Designing a minibinder against an actinomycete nitroreductase family protein

The target is a nitroreductase family deazaflavin-dependent oxidoreductase from Actinomycetes.

Target sequence: MPLSDAITALGAKALRTRWVVRAPIHLYRNGFGFLFGSRMLMIEHIGRRTGQPRYVVLEVVDHPVPDQYVIVSGFGREAQWYRNIEAHPNVRVWIGTHRALSATATPMTDEDSAAALDHYIREHPAAWKNLRATIERATGAPVDTLPMVRLDVPAH

Starting binder sequence: SSSSFIDYIYLVFYVYQKLMEVFDDDDDEDNPEREEAAERLLEALANGDEEKVQERLAELYRLLLERFSRR

Backbone model:
């Protein structure tokens, strides 16, 4: 029996569980956020219907000043976390060794989002390749804009 | 090459990030279609089939859009 076939069958089944899919969240919550460096962060966002805390790991597009991070909603304004931060902009952030920092999430203007996208394409072309391919395949149209969000994380 | 391996590792992180967005806690309801799509995505990733990974990600994206239309 080929090892790759056995690993594929077991890996696919094991990775399907909600626990395994959420592995990065478990790492951040248990203080292992340093493994993701400065390229990722996790936010705690409040469910707009339930009031319950939710967690998502997101890619950092830019860190222009010490108190600000820029993140992207690659699947657009329809993503639940994006809707949640619109309704409840007070969030908590895990990045690097920092845990549960209070922050304010602000959807960026179209102009500022376009500039952030230009920055993202220049600094992270492999990430852009994946995201562009997914969106264009799903919609049948070129990617024009992506919603960007500014996280203000004072005093950290 | 080593650059191909690094690209694969990045793709793995990208896939996991998108799965977390689709399996938001607000989705406590069973959704077999979404779970099947996620399984197919993870199989494509495990096989290293980049073209199929993109196809499966697009399927998940469209399922997310369908959910929004329900209000």
């Amino acid at each position: 029996m080929p090892l790759s076939d056995a690993i594929t069958a077991l890996g696919a089944k094991a990775l399907r569980t909600r626990w395994v899919v959420r592995a990065p969240i478990h790492l951040y919550r248990n203080g292992f956020g340093f493994l993701f460096g400065s390229r990722m962060l996790m936010i705690e966002h409040i469910g707009r219907r339930t009031g319950q805390p939710r967690y998502v790991v997101l890619e950092v597009v830019d860190h222009p000043v010490p108190d600000q991070y820029v993140i992207v909603s690659g699947f657009g304004r329809e993503a639940q976390w994006y809707r949640n931060i619109e309704a409840h902009p007070n969030v908590r952030v895990w990045i690097g060794t920092h845990r549960a920092l209070s922050a304010t999430a602000t959807p960026m203007t179209d102009e500022d989002s376009a500039a952030a996208l230009d920055h993202y394409i220049r600094e992270h072309p492999a990430a852009w390749k994946n995201l562009r391919a997914t969106i264009e395949r799903a919609t049948g149209a070129p990617v024009d804009t992506l919603p960007m969000v500014r996280l203000d994380v004072p005093a950290h | 090459s080593s650059s191909s391996f690094i690209d694969y590792i990045y793709l793995v992180f990208y896939v996991y990030q998108k799965l977390m967005e689709v399996f938001d806690d607000d989705d406590d309801e069973d959704n077999p279609e979404r779970e099947e799509a996620a399984e197919r995505l993870l199989e494509a990733l495990a096989n290293g089939d980049e073209e199929k990974v993109q196809e499966r990600l697009a399927e998940l994206y469209r399922l997310l859009l369908e959910r929004f239309s329900r209000r």

All structures and binding outcomes here are computational predictions, and none has been measured.

Trial 1. How does Y10E/Y14F/Q17V change the starting binder? Prediction: The trio is expected to improve binding. In the binder's first helix, Glu10 forms a salt bridge with the target's Arg39, where tyrosine had no steady partner. Phe14 gives up tyrosine's hydrogen bonds but still packs against target residues Asn130, Leu131 and Thr134, while Val17 meets Met40 in place of Leu58. Charge pairing and nonpolar packing may both contribute. This variant becomes the running best.

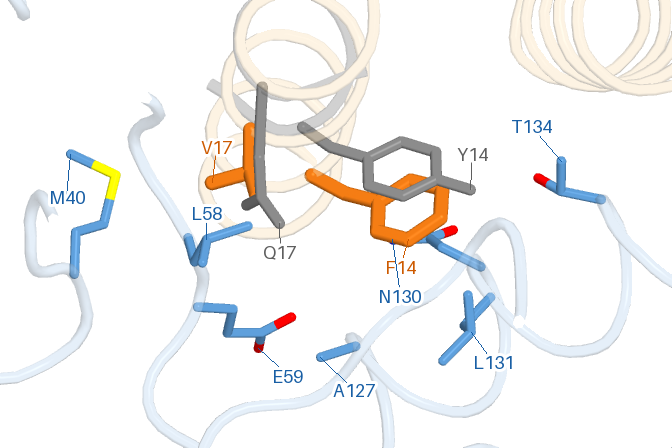
Y14F and Q17V near the target's Met40, Leu58, Asn130, Leu131 and Thr134, with old side chains gray, new ones orange and target residues blue. Here and below, any dashes link polar atoms that lie close in one sampled model; the text counts only contacts that most of the models share.

Trial 2. What does F13R, in the first helix, do? Prediction: The score is about level with the running best. Like phenylalanine, Arg13 lies against the target's Arg39 and Met40. Its long carbon stem may substitute for the ring, despite bringing two positive charges together. The mutation is not kept.

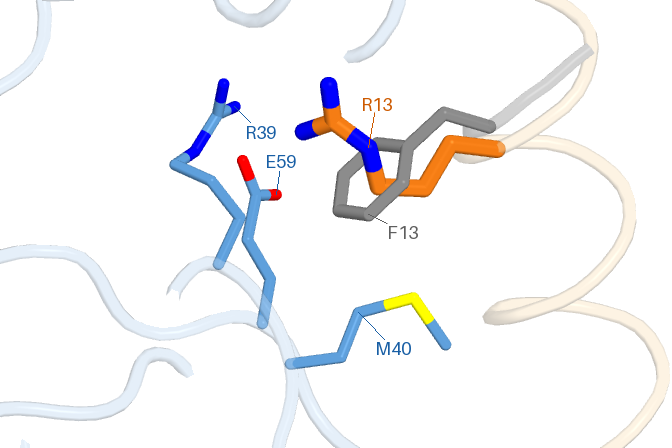
F13R beside the target's Arg39, Met40 and Glu59.

Trial 3. How does E21Q/F23L/L57G compare with the running best? Prediction: It is inferior by the score. Gln21 still touches the target's Phe75 but loses glutamate's packing on Leu58 and hydrogen bonds to Trp81 and the Gly74 backbone. Leu23 retains the contact with target Val21. In the binder's third helix, Gly57 hardly reaches target Thr134, and glycine also tends to loosen helices. Either set of lost contacts could matter, and the variant is dropped.

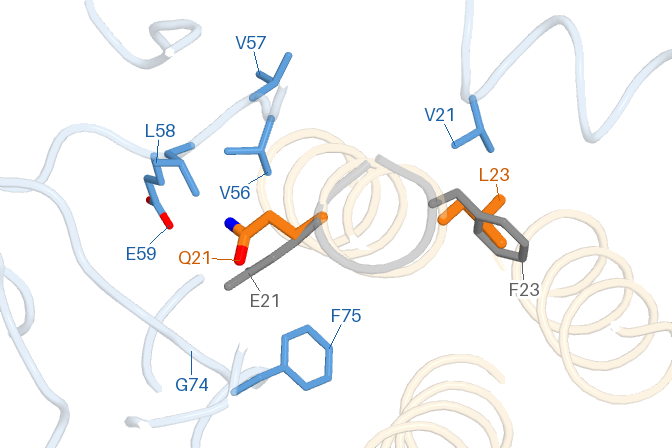
E21Q and F23L with the target's Val21, Leu58, Gly74 and Phe75.

Trial 4. What follows from V22A in the first helix? Prediction: This single mutation is predicted to improve binding. Ala22 packs against the target's Phe75, as valine did. Elsewhere, the binder's Asp24 gains a hydrogen bond to target His45 and its Leu65 reaches Phe75, although its Lys18 slips off that ring. The smaller, helix-favoring alanine may let the binder settle more comfortably. V22A joins the running best.

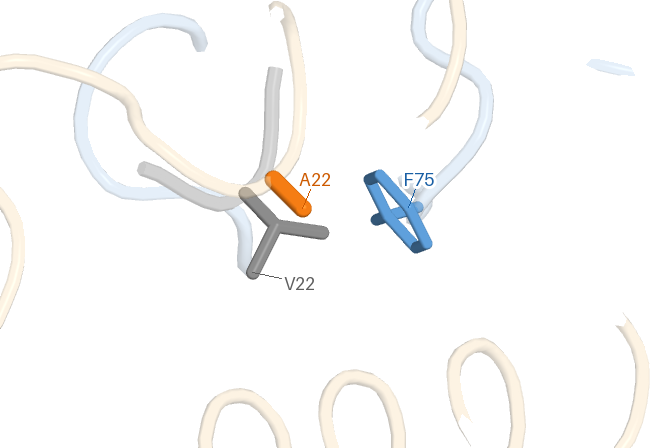
V22A next to the target's Phe75.

Trial 5. What is the effect of E10L/E35A/L57R, one mutation in each helix? Prediction: The set is expected to impair binding severely. No reliable bound arrangement emerges, so new contacts cannot be read. The mutations remove the acids that paired with the target's Arg39 and Arg18, and put a positive charge where leucine rested on target Thr134. Losing two salt bridges is a plausible cause, though unproven. The running best stands.

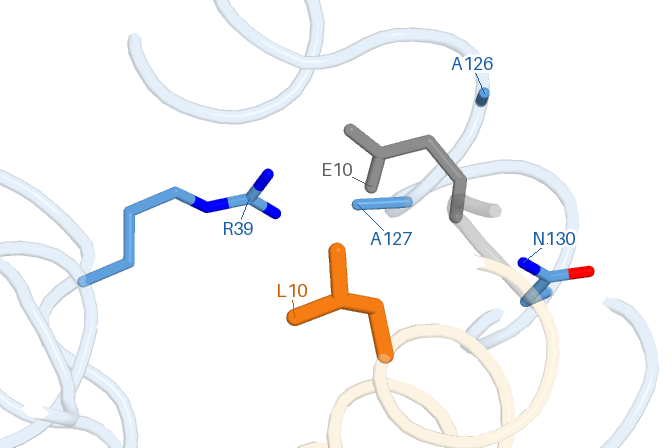
E10L, laid onto the earlier design's pose, near the target's Arg39, Ala126, Ala127 and Asn130.

Trial 6. How does F14K/Q54P/L65M fare? Prediction: It is far inferior by the score. Lys14 leaves the target patch of Asn130, Leu131 and Thr134 and pairs with Glu59, close to the like-charged Arg39. Pro54 loses glutamine's hydrogen bond to target Asn130 and may distort the third helix, while Met65 only grazes target Phe75. The new salt bridge apparently cannot offset these losses, and none of the mutations is kept.

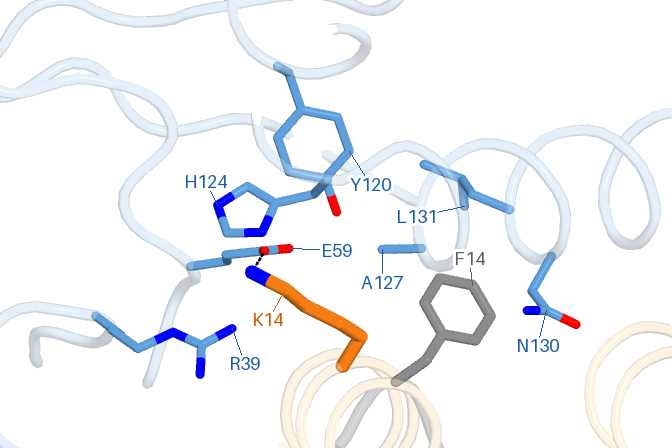
F14K among the target's Arg39, Glu59, His124, Ala127, Asn130 and Leu131.

Trial 7. What happens with L64W in the third helix? Prediction: The mutation is predicted to impair binding. Trp64 contacts the target's Phe75, as leucine did, but gains no further partner. Meanwhile the binder's Tyr61 loses target Gly74 and its Leu65 loses Phe75. In these surroundings, the large ring may displace its neighbors without adding enough in return. Leucine stays.

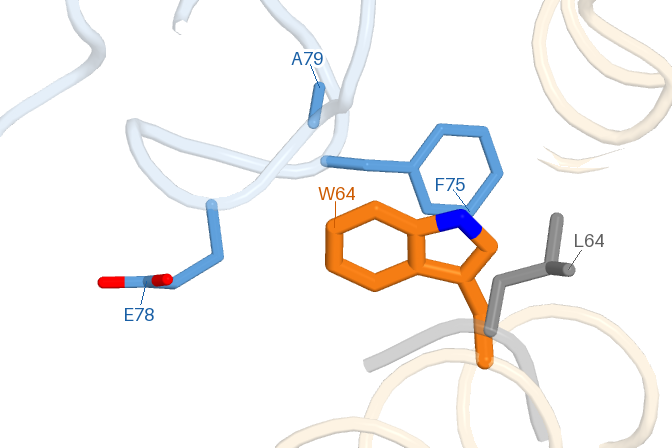
L64W beside the target's Phe75, Glu78 and Ala79.

Trial 8. Where does F13R/M20S/L64W/F68R stand against the running best? Prediction: It is superior by the score. Ser20 trades methionine's contacts with the target's Pro24 and Met40 for a hydrogen bond to the Val57 backbone, and Arg13 again lies on Arg39 and Met40. Arg68 forms a salt bridge with target Glu78, while Trp64 now covers Phe75, Glu78 and Ala79, the surface Phe68 occupied. Removing one ring may make room for the other. Since F13R alone was neutral and L64W alone unfavorable, the gain probably involves Ser20, Arg68 or their interplay with the rest. All four are carried forward.

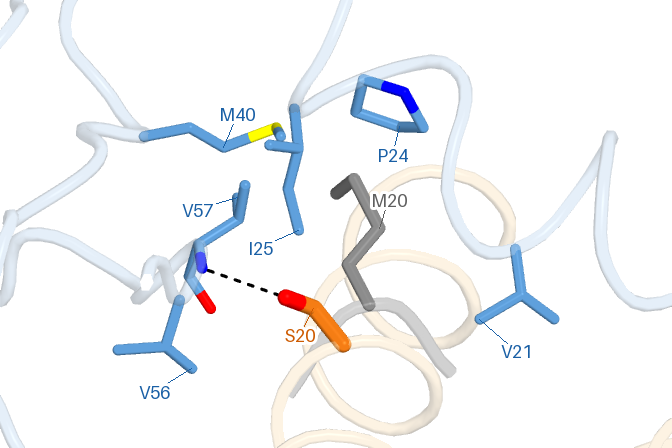
M20S near the target's Pro24, Met40, Val56 and Val57.

Trial 9. What does V17K/E43M/L57Y/R62A do? Prediction: Together these mutations are expected to impair binding greatly. Lys17 pairs with the target's Glu59 but loses Val57, placing a charge against the nonpolar Met40 and Leu58. Met43 gives up a salt bridge to target Lys13, and Ala62 loses a hydrogen bond to the target's Arg137 backbone. Tyr57 adds contact with target Phe75, but the losses seem to outweigh the gains. The variant is set aside.

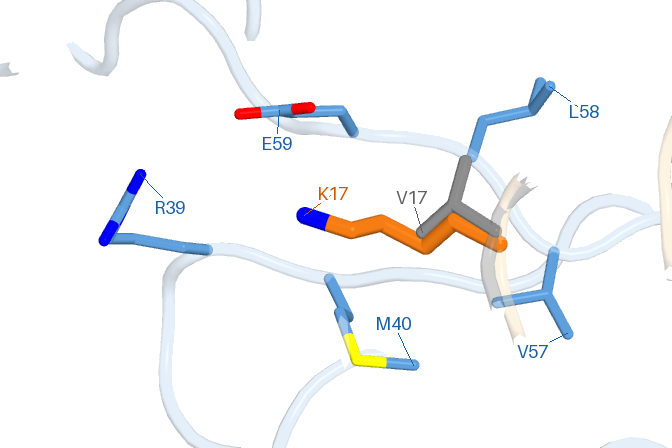
V17K with the target's Met40, Val57, Leu58 and Glu59.

Trial 10. How does R13E/Y16R/Y61F/R71A compare? Prediction: The variant is inferior by the score. Glu13 forms no salt bridge with the target's Arg39 and scarcely touches Met40, while Arg16 shifts from target Val20 to Phe36. Phe61 preserves tyrosine's packing on target Phe75, Thr134, Ile135 and Ala138, and Ala71 removes only glancing contacts. Reduced packing along the first helix is therefore the likelier cause. The running best is unchanged.

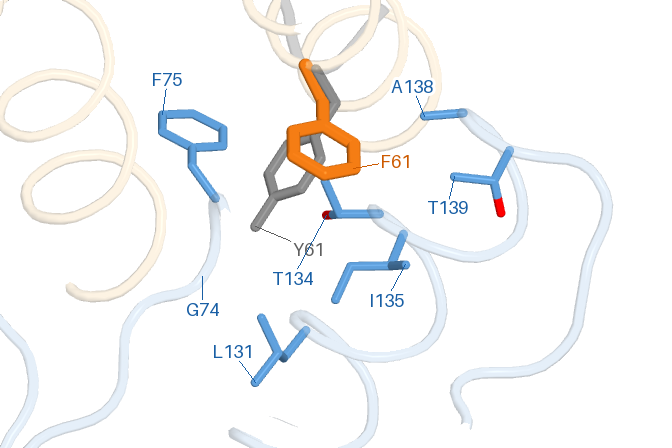
Y61F against the target's Phe75, Thr134, Ile135 and Ala138.

Trial 11. What results from D25E/D27G/W64I? Prediction: Modelled binding is essentially unchanged. The longer Glu25 reaches the target's Ala79 and hydrogen-bonds to the Gln80 backbone, while Gly27, in a loop, just brushes target Arg54. Ile64 keeps Phe75 but gives up tryptophan's contacts with Glu78 and Ala79. Gains and losses may cancel, and the set is not adopted.

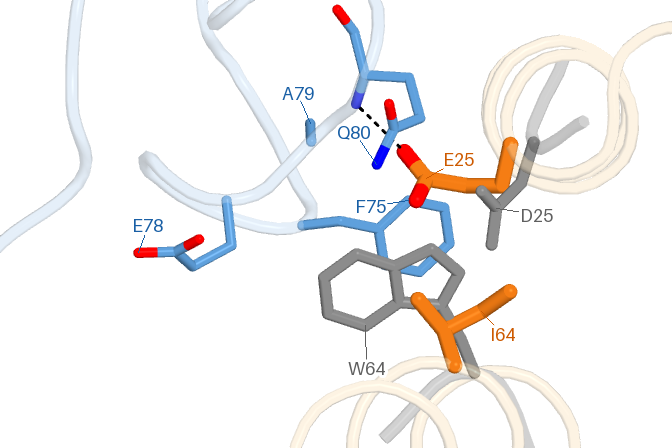
D25E and W64I near the target's Phe75, Glu78, Ala79 and Gln80.

Trial 12. What does E21Q do on its own? Prediction: It is neither superior nor inferior by the score. Gln21 keeps the target's Leu58 and Phe75, adds Val56, and hydrogen-bonds to the backbone of Val57 instead of Gly74. The negative charge appears dispensable here. This points toward F23L or L57G in trial 3, although the binder has changed since then. Glu21 stays.

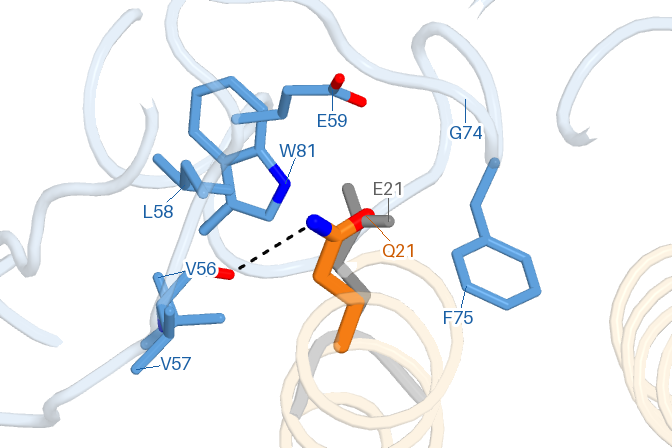
E21Q among the target's Val56, Val57, Leu58, Gly74 and Phe75.

Trial 13. How does D24V/D26W/L65H affect the running best? Prediction: The combination is predicted to impair binding. At the end of the first helix, Val24 still touches the target's Val56 but loses aspartate's hydrogen bond to His45 and its salt bridge and backbone hydrogen bond to Arg54. Trp26 finds target Thr17, Arg18 and Val21, while His65 has no lasting partner. The added packing probably fails to replace Asp24's polar network, and the variant is discarded.

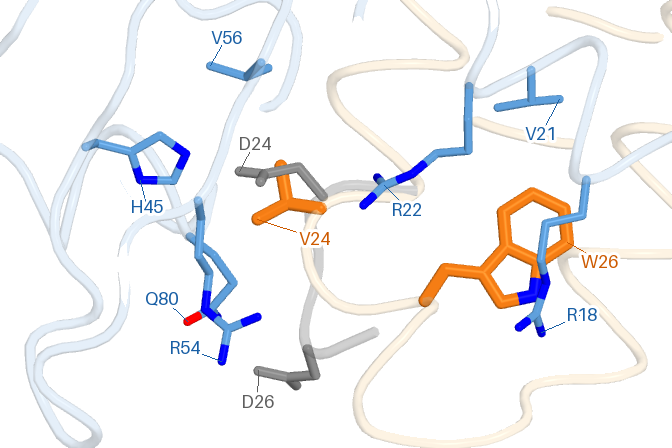
D24V and D26W with the target's Arg18, Val21, His45, Arg54 and Val56.

Trial 14. What is the outcome of L19F/E21R/Y61D? Prediction: By the score it is greatly inferior, with no dependable binding pose. Previously, Leu19 rested on the target's Val21, Glu21 fitted against Leu58 and Phe75, and Tyr61 covered Phe75, Thr134, Ile135 and Ala138. Putting a short, charged aspartate on that largely nonpolar patch is a likely problem, though the bulkier residues at 19 and 21 could also interfere. None is retained.

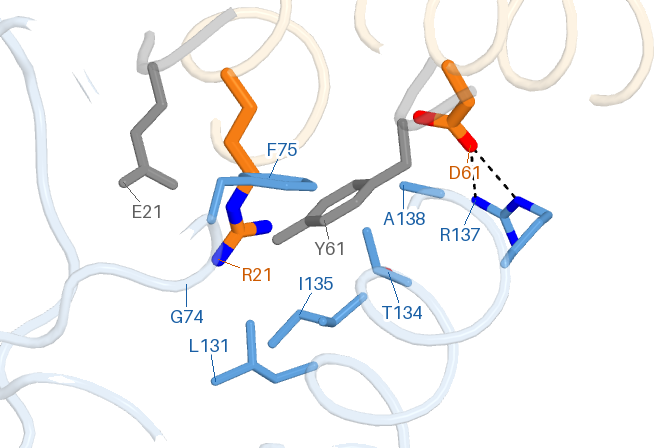
E21R and Y61D near the target's Gly74, Phe75, Thr134, Ile135 and Ala138.

Trial 15. How does F23E/D27G/E35D fare? Prediction: These mutations are expected to improve binding. Glu23 maintains phenylalanine's contact with the target's Val21 and adds a salt bridge to Arg22. In the second helix, Asp35 preserves the salt bridge to target Arg18 and also packs against it. Gly27 makes little contact, while the binder's Asp25 gains a hydrogen bond to the target's Gln80 backbone. A better match to the two arginines may explain the gain. This becomes the running best.

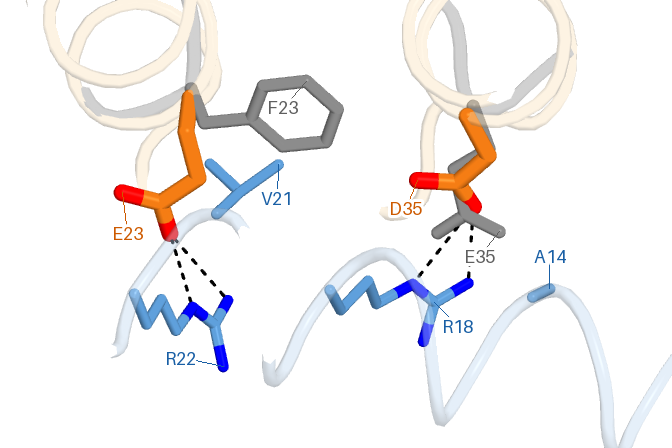
F23E and E35D beside the target's Arg18, Val21 and Arg22.

Trial 16. What does Y16L/K18T/L42K change? Prediction: The score remains about the same. Leu16 moves from the target's Val20 and Pro24 to Val21 and Met40, and Thr18, like lysine, makes only marginal contact. Lys42 loses leucine's packing on target Val20. The contacts around this nonpolar patch seem to rearrange without net benefit, so the mutations are not kept.

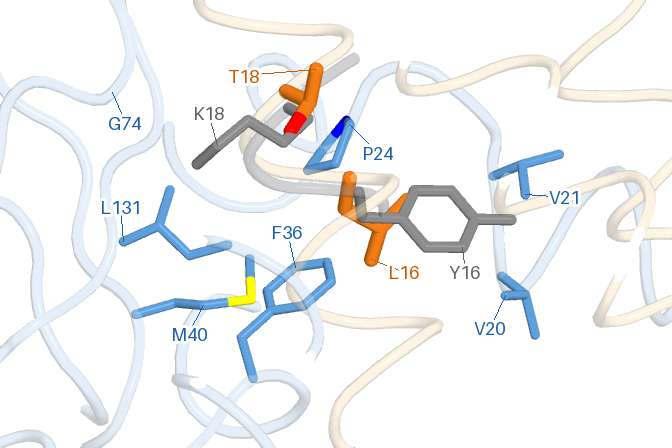
Y16L and K18T near the target's Val20, Val21, Pro24, Met40 and Gly74.

The best design overall comes from trial 15 and carries the mutations from trials 1, 4, 8 and 15. It is far superior to the starting binder by the score, and its interface is predicted with confidence.

Final binder sequence: SSSSFIDYIELVRFVYVKLSEAEDDDGDEDNPERDEAAERLLEALANGDEEKVQERLAELYRLWLERRSRR

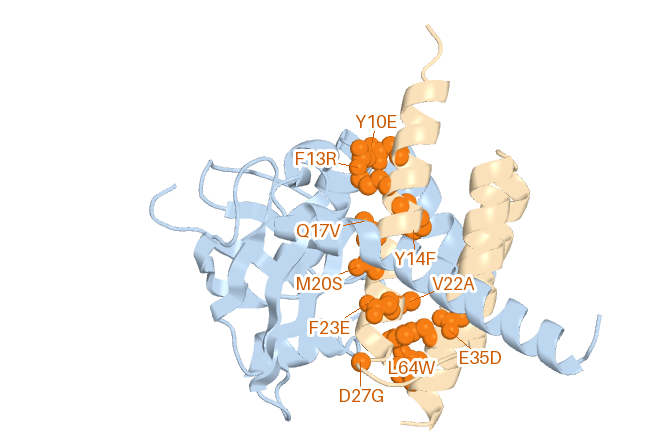
The whole final complex, with the target pale blue, the binder pale orange and side chains that differ from the start as orange spheres.

For this target, the predictions favor a largely nonpolar center on the binder's first and third helices. Phe14 covers the target's Leu131 and Thr134, Val17 meets Met40 and Leu58, Leu57 rests on Thr134, and an aromatic ring at 61 spans Phe75, Ile135 and Ala138. Small side chains suit binder positions 20 and 22, with serine reaching the target's Val57 backbone and alanine sitting against Phe75. Position 21 accepts glutamate or glutamine, and position 13 accepts phenylalanine or arginine.

Around this center, the predictions favor acids at binder positions 10, 23, 24, 35 and 51, facing the target's Arg39, Arg22, Arg54, Arg18 and Arg137 respectively, and arginine at 68 facing Glu78. They disfavor variants that put a charge at 14, 17, 57 or 61, remove the acids at 10, 24 or 35, insert proline or glycine into the third helix, or combine Trp64 with Phe68. Most of these preferences come from mutations made in groups, so the role of any one residue remains an inference.